The binder, an antibody Fv, covers a surface of the target where an acidic loop adjoins helices bearing both charged and hydrophobic side chains. The target is a response regulator with a CheY-like receiver domain and a winged-helix DNA-binding domain, and the sequence used may represent only part of it.

Target: MGANGPCTLLLVEDESRLRNLVAQVLKCEGYGVVEAADGREGVERFHDSGPFDLLLVDLNLPVFSGVEVCRQVRASDPDQRIMICSAAILADHERDLSLLGIGHFLTKPYRAEDLLAHIAFELAPRGRELATAPFKTRAL

Starting Fv: VH: QVQLVQSGAEVKKPGASVKVSCKASGYTFTSHVMHWVRQAPGQGLEWMGRINASRGTTKYAPRLQDRVTMTRDTSTSTVYMELSSLRSEDTAVYYCARNGLHGIEYWGQGTTVTVSS VL: DVVMTQSPLSLPVTLGQPASISCKSSQSIESDFLSFFLNWFQQRPGQSPRRLIYEVSNRDSGVPDRFSGSGSGTDFTLKISRVEAEDVGVYYCMQNLLDYSTFGQGTRLEIK

All structures are computer models, and the effects on binding are predicted from them rather than measured. Binder residues carry the prefix H: (heavy chain) or L: (light chain), while target residues have none. Numbering is sequential along each chain. Each candidate is built on, and compared with, the parent sequence, meaning the best design up to that point.

## Candidate 1: L:F33A

The modelled interface improves with L:F33A in CDR-L1. The phenylalanine lies against V67 and H93, whereas alanine only grazes D96 and L99, and L:F37 also loses its contact with R71. These losses do not explain the gain, although a smaller residue may be easier to accommodate. The mutation is carried forward.

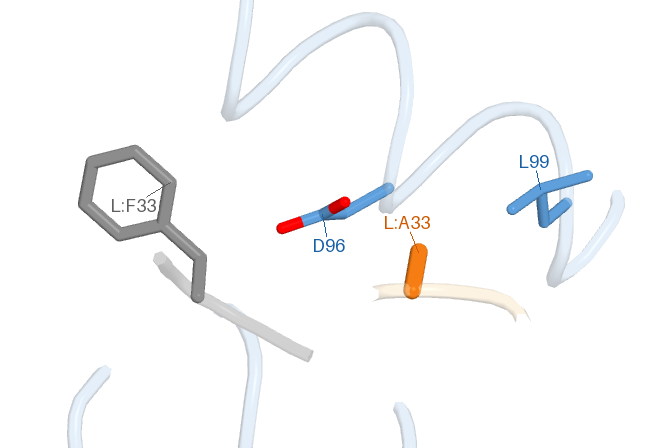
L:F33A near D96 and L99, with the old binder laid onto the new pose, the old side chain in gray, the new one in orange and target residues in blue. Dashes in these pictures mark polar contacts in a single prediction; the text follows the consensus of the predictions, so the two can differ.

## Candidate 2: H:T57I

H:T57I in CDR-H2 gives a much poorer predicted binder and is not retained. Isoleucine still touches D79 but cannot replace threonine's hydrogen bond to it. Added packing of H:R55 against D79 and of L:L98 against L100 apparently does not compensate in this parent sequence.

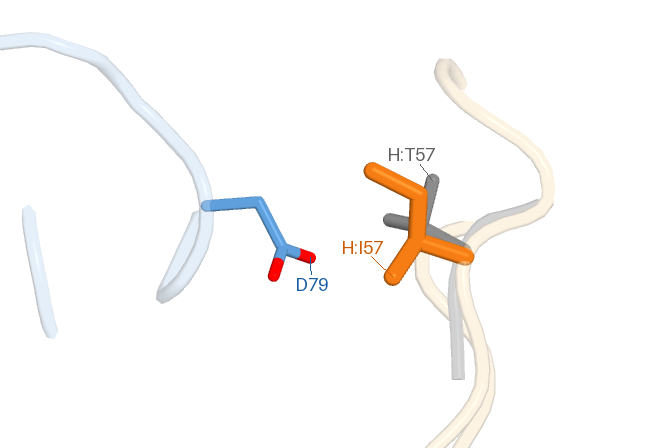
H:T57I beside target residue D79.

## Candidate 3: H:L101D/L:L34E

Together, H:L101D/L:L34E are expected to reduce affinity sharply. In CDR-H3, H:L101 rests against Q72 and hydrogen-bonds to R71 through its backbone; aspartate loses both contacts and only brushes A75. In CDR-L1, neither L:L34 nor the glutamate engages the target consistently. The visible loss is in the heavy chain, but either mutation could contribute, and both are dropped.

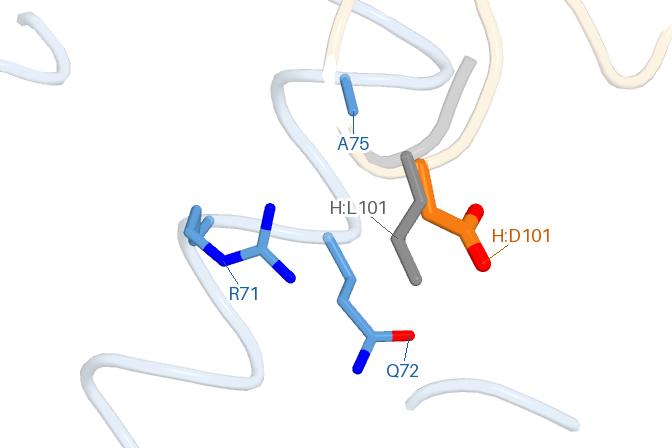
H:L101D with R71, Q72 and A75.

## Candidate 4: H:L101W

With H:L101W, the modelled interaction gets much weaker. The variant cannot be placed reliably, so what becomes of the leucine's contacts with R71 and Q72 is uncertain. The indole may be too bulky for this site, and leucine stays.

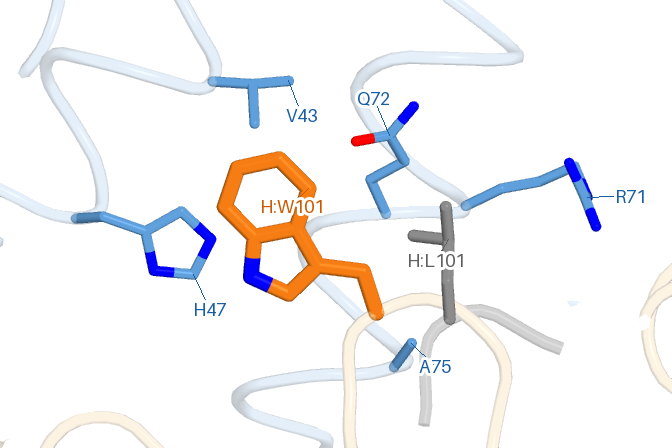
H:L101W among V43, H47, R71, Q72 and A75.

## Candidate 5: H:N52Y

H:N52Y in CDR-H2 makes the modelled interface deteriorate severely and is rejected. The compact asparagine amide hydrogen-bonds to both D77 and D79 in the acidic loop. Tyrosine probably cannot reproduce that geometry, though the variant yields no dependable binding mode to inspect.

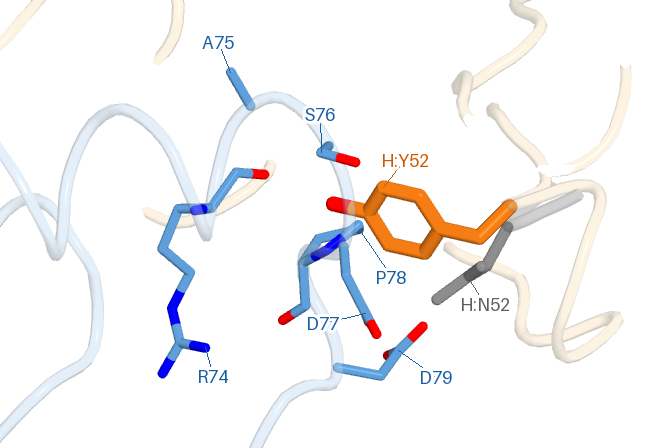
H:N52Y laid onto the earlier design's pose, beside target residues R74 through D79.

## Candidate 6: H:T57I/L:F36K

The combination H:T57I/L:F36K is a better predicted binder. Isoleucine again trades the D79 hydrogen bond for packing. In CDR-L1, lysine lies against R71 as phenylalanine did, despite bringing like charges together. The pose shifts: H:R55 packs against D79 and Q80 instead of D77, the H:N99 hydrogen bond moves from the backbone of A75 to that of S76, and H:V33 loses its packing against P78.

Only L:F36K separates this candidate from candidate 2, so the lysine is beneficial alongside H:I57, perhaps through the altered pose. Whether the isoleucine itself helps is unresolved. Both enter the parent sequence.

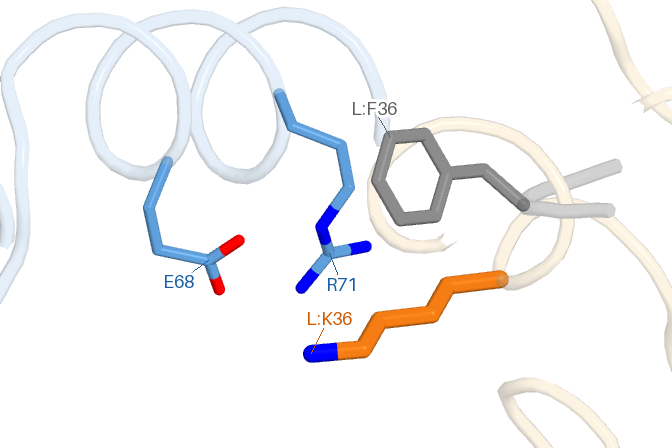
L:F36K with E68 and R71.

## Candidate 7: H:G103Y/L:D99Y

H:G103Y/L:D99Y is expected to reduce affinity greatly, and neither mutation is kept. In CDR-H3, H:G103 forms a main-chain hydrogen bond with the A75 backbone, while L:D99 in CDR-L3 has no persistent contact. A ring in place of glycine might obstruct that close approach, but the variant's placement is uncertain and the two effects cannot be separated.

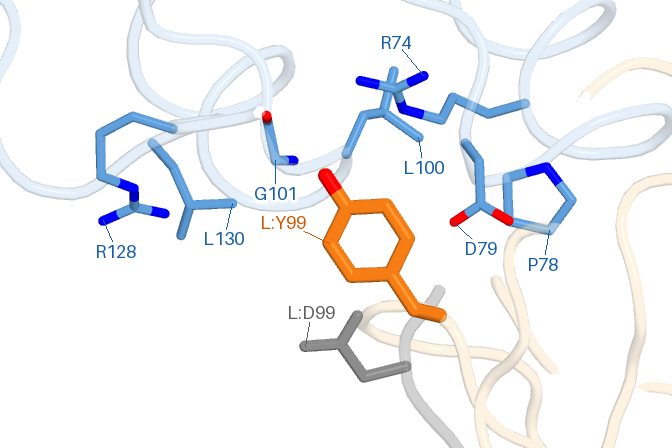
L:D99Y with target residues including R74, P78, D79 and L100.

## Candidate 8: H:N52K

The modelled interaction gets weaker with H:N52K. Lysine forms a salt bridge to D77 but gives up the hydrogen bonds spanning D77 and D79. Nearby, H:R55 pairs with D53 and loses its contacts with F52, D77 and D79. New packing by H:V33 against D77 and H:S54 against P51 seems insufficient to offset the disrupted network, and asparagine is retained.

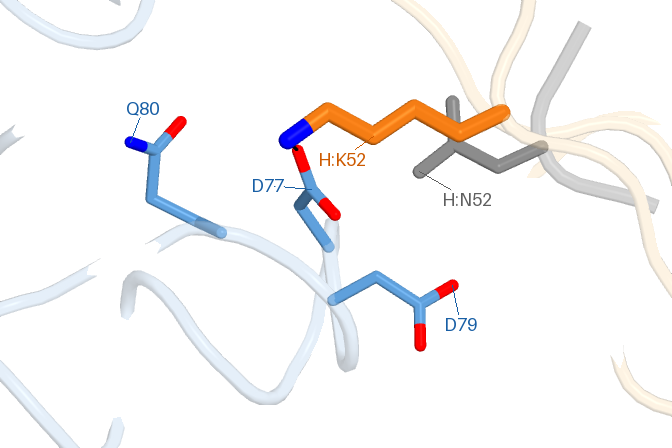
H:N52K beside D77, D79 and Q80.

## Candidate 9: H:R50K

H:R50K in CDR-H2 yields a far poorer predicted binder and is discarded. Arginine lies against P78 and forms a salt bridge with D79, whereas the lysine variant has no well-defined pose. Positive charge alone appears inadequate, suggesting a need for the reach and shape of the guanidinium group.

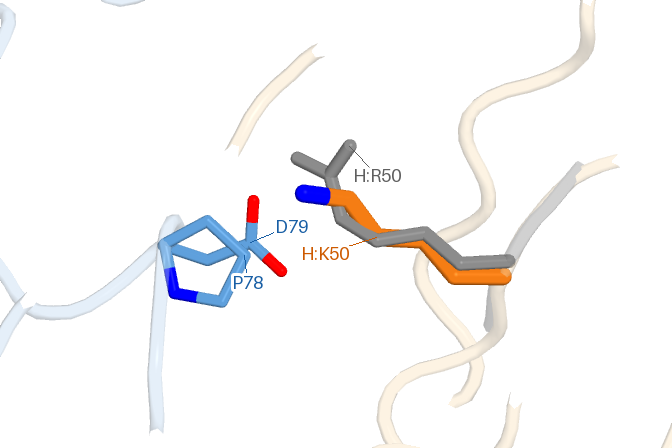
H:R50K laid onto the earlier design's pose, with P78 and D79.

## Candidate 10: H:R50G

The modelled interface also deteriorates sharply with H:R50G. Glycine removes the entire side chain that meets P78 and D79, and the complex is no longer predicted with confidence. This supports an anchoring role for the arginine, which remains in place.

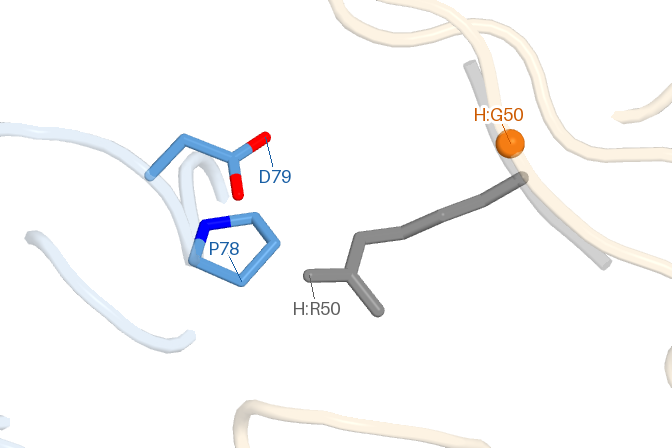
H:R50G near P78 and D79, superimposed on the earlier design's pose.

## Candidate 11: L:L34G

L:L34G in CDR-L1 is expected to reduce affinity substantially and is not adopted. In the current parent sequence, the leucine makes a hydrophobic contact with L99. Glycine would remove that contact and might also loosen the loop, but the model is too uncertain to distinguish these causes.

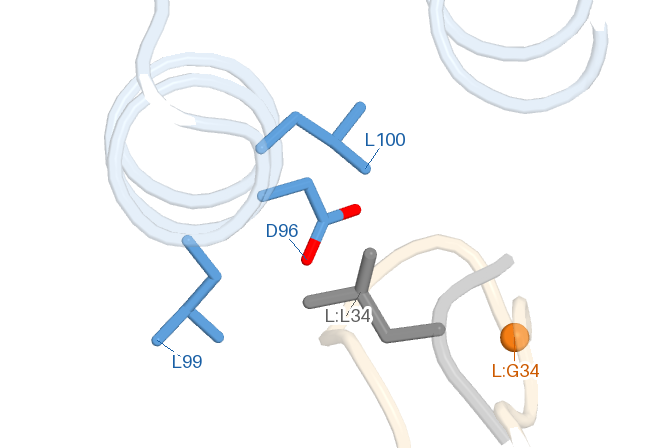
L:L34G laid onto the earlier design's pose, with D96, L99 and L100.

## Candidate 12: H:S31D/H:R55E

With H:S31D/H:R55E, the modelled interaction becomes far weaker, and the parent sequence stands. H:S31 in CDR-H1 touches D77 and hydrogen-bonds to the S76 backbone. H:R55 in CDR-H2 forms a salt bridge with D77, contacts D79, and hydrogen-bonds to Q80 and the F52 backbone. The acidic loop plausibly repels the new carboxylates, although no reliable pose emerges and neither mutation is tested alone.

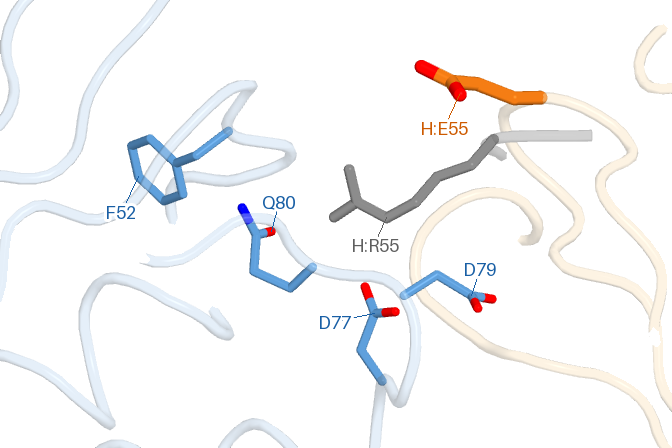
H:R55E superimposed on the earlier design's pose, with F52, D77, D79 and Q80.

## Candidate 13: H:L101R

H:L101R is expected to enhance affinity. In this parent sequence, the leucine sits against H47. Arginine preserves that contact and adds salt bridges to the helical residues E44 and D48, which likely outweigh the loss of L:L98 packing against P78. A long, positive side chain suits this patch, and neither aspartate nor tryptophan, tried in an earlier parent sequence, offers one. The mutation is carried forward.

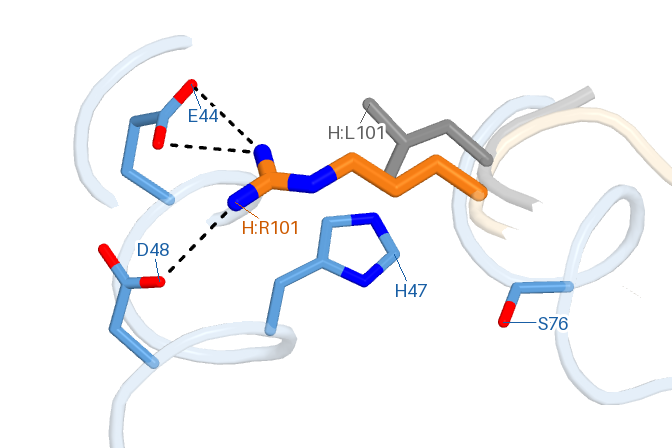
H:L101R with E44, H47, D48 and S76.

## Candidate 14: L:E55L

A much poorer predicted binder results from L:E55L in CDR-L2. Glutamate forms a salt bridge with R71, whereas leucine finds no lasting partner, although H:V33 regains its packing against P78. The negative charge may matter especially because L:K36 also lies close to R71. Glutamate is kept.

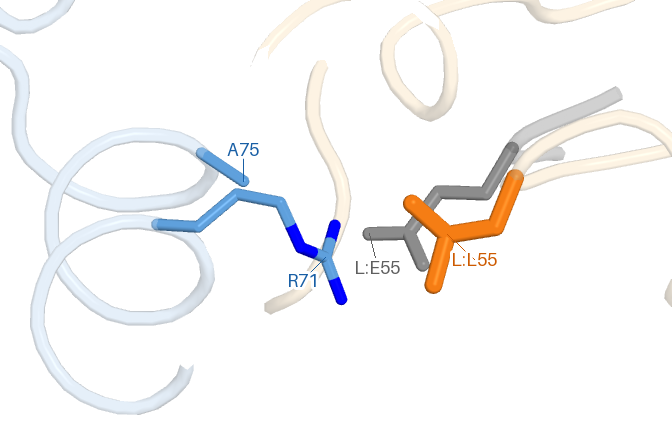
L:E55L near R71 and A75.

## Candidate 15: H:N52F/H:G100D

The modelled interface deteriorates greatly with H:N52F/H:G100D, and both are set aside. Phenylalanine cannot supply the asparagine's hydrogen bonds to D77 and D79. In CDR-H3, aspartate may disturb the backbone hydrogen bond from H:G100 to S76. The variant's pose is unreliable, and each mutation's share of the loss is unknown.

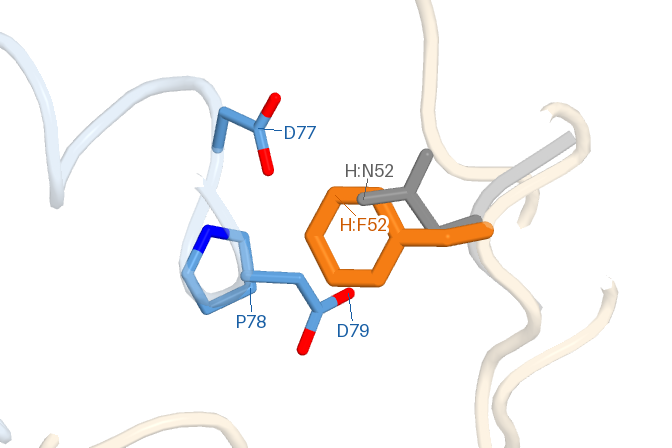
H:N52F laid onto the earlier design's pose, beside D77, P78 and D79.

## Candidate 16: L:S31W

L:S31W in CDR-L1 weakens the modelled interaction and is not retained. Serine only skims R95 and L99, and tryptophan establishes no stable contact despite its size. So small a change in contacts does not readily explain the result.

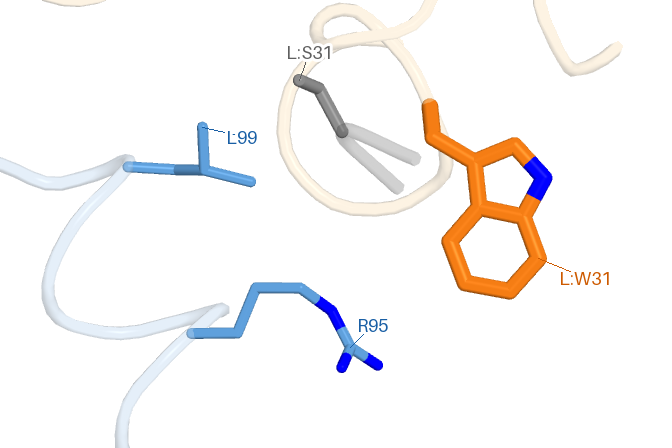
L:S31W with R95 and L99.

## Candidate 17: H:V33S/H:I57N

H:V33S/H:I57N is a far poorer predicted binder, and the parent sequence is unchanged. In CDR-H1, both valine and serine make only marginal contact with the acidic loop; in CDR-H2, asparagine loses the isoleucine's packing against D79. The Fv repositions, gaining a backbone hydrogen bond between H:R101 and S76 and a contact between L:L97 and L99. However, H:N52 loses its hydrogen bonds to D77 and D79, and H:R55 its packing against D79. This loosened hold on the loop probably underlies the pair's effect.

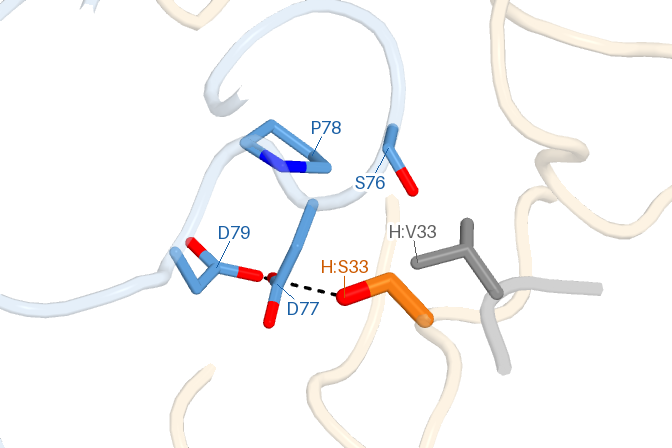
H:V33S with S76, D77, P78 and D79.

## Final design and target preferences

Candidate 13 is the best design overall. It carries H:T57I/H:L101R/L:F33A/L:F36K, has a confidently modelled interface, and is a far better predicted binder than the starting Fv.

Final Fv: VH: QVQLVQSGAEVKKPGASVKVSCKASGYTFTSHVMHWVRQAPGQGLEWMGRINASRGITKYAPRLQDRVTMTRDTSTSTVYMELSSLRSEDTAVYYCARNGRHGIEYWGQGTTVTVSS VL: DVVMTQSPLSLPVTLGQPASISCKSSQSIESDALSKFLNWFQQRPGQSPRRLIYEVSNRDSGVPDRFSGSGSGTDFTLKISRVEAEDVGVYYCMQNLLDYSTFGQGTRLEIK

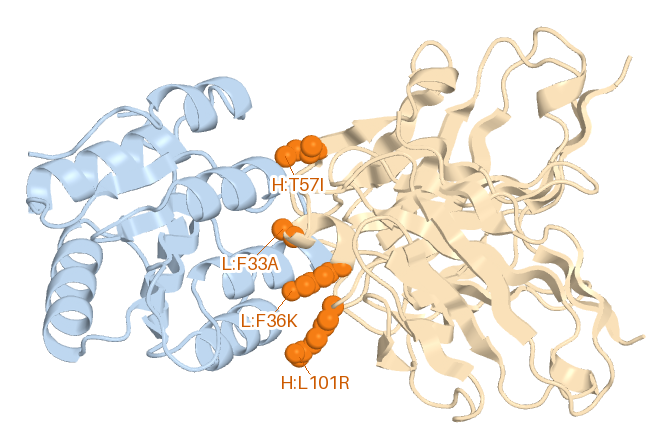
The final complex, with the target in pale blue, the binder in pale orange and side chains that differ from the start as orange spheres.

At the acidic loop from D77 to Q80, the predictions favor the arginines H:R50 and H:R55 around the compact hydrogen-bond donor H:N52. In CDR-H3, they favor the long, positive H:R101 facing E44 and D48, while H:N99 and the glycines H:G100 and H:G103 hydrogen-bond along A75 and S76. On the light chain, they favor an acidic L:E55 opposite R71, a small L:A33 beside L100 and a hydrophobic L:L34 against L99, with L:F37 and L:L98 packing around R74 and L100. H:I57 fares well only in the company of L:K36.

The predictions disfavor aromatic residues or lysine in place of H:N52, shortening H:R50 or L:L34, neutralizing L:E55 and placing tryptophan at L:S31. Paired mutations also argue, less directly, against adding acidic side chains near the acidic loop or replacing the CDR-H3 glycines that approach the target.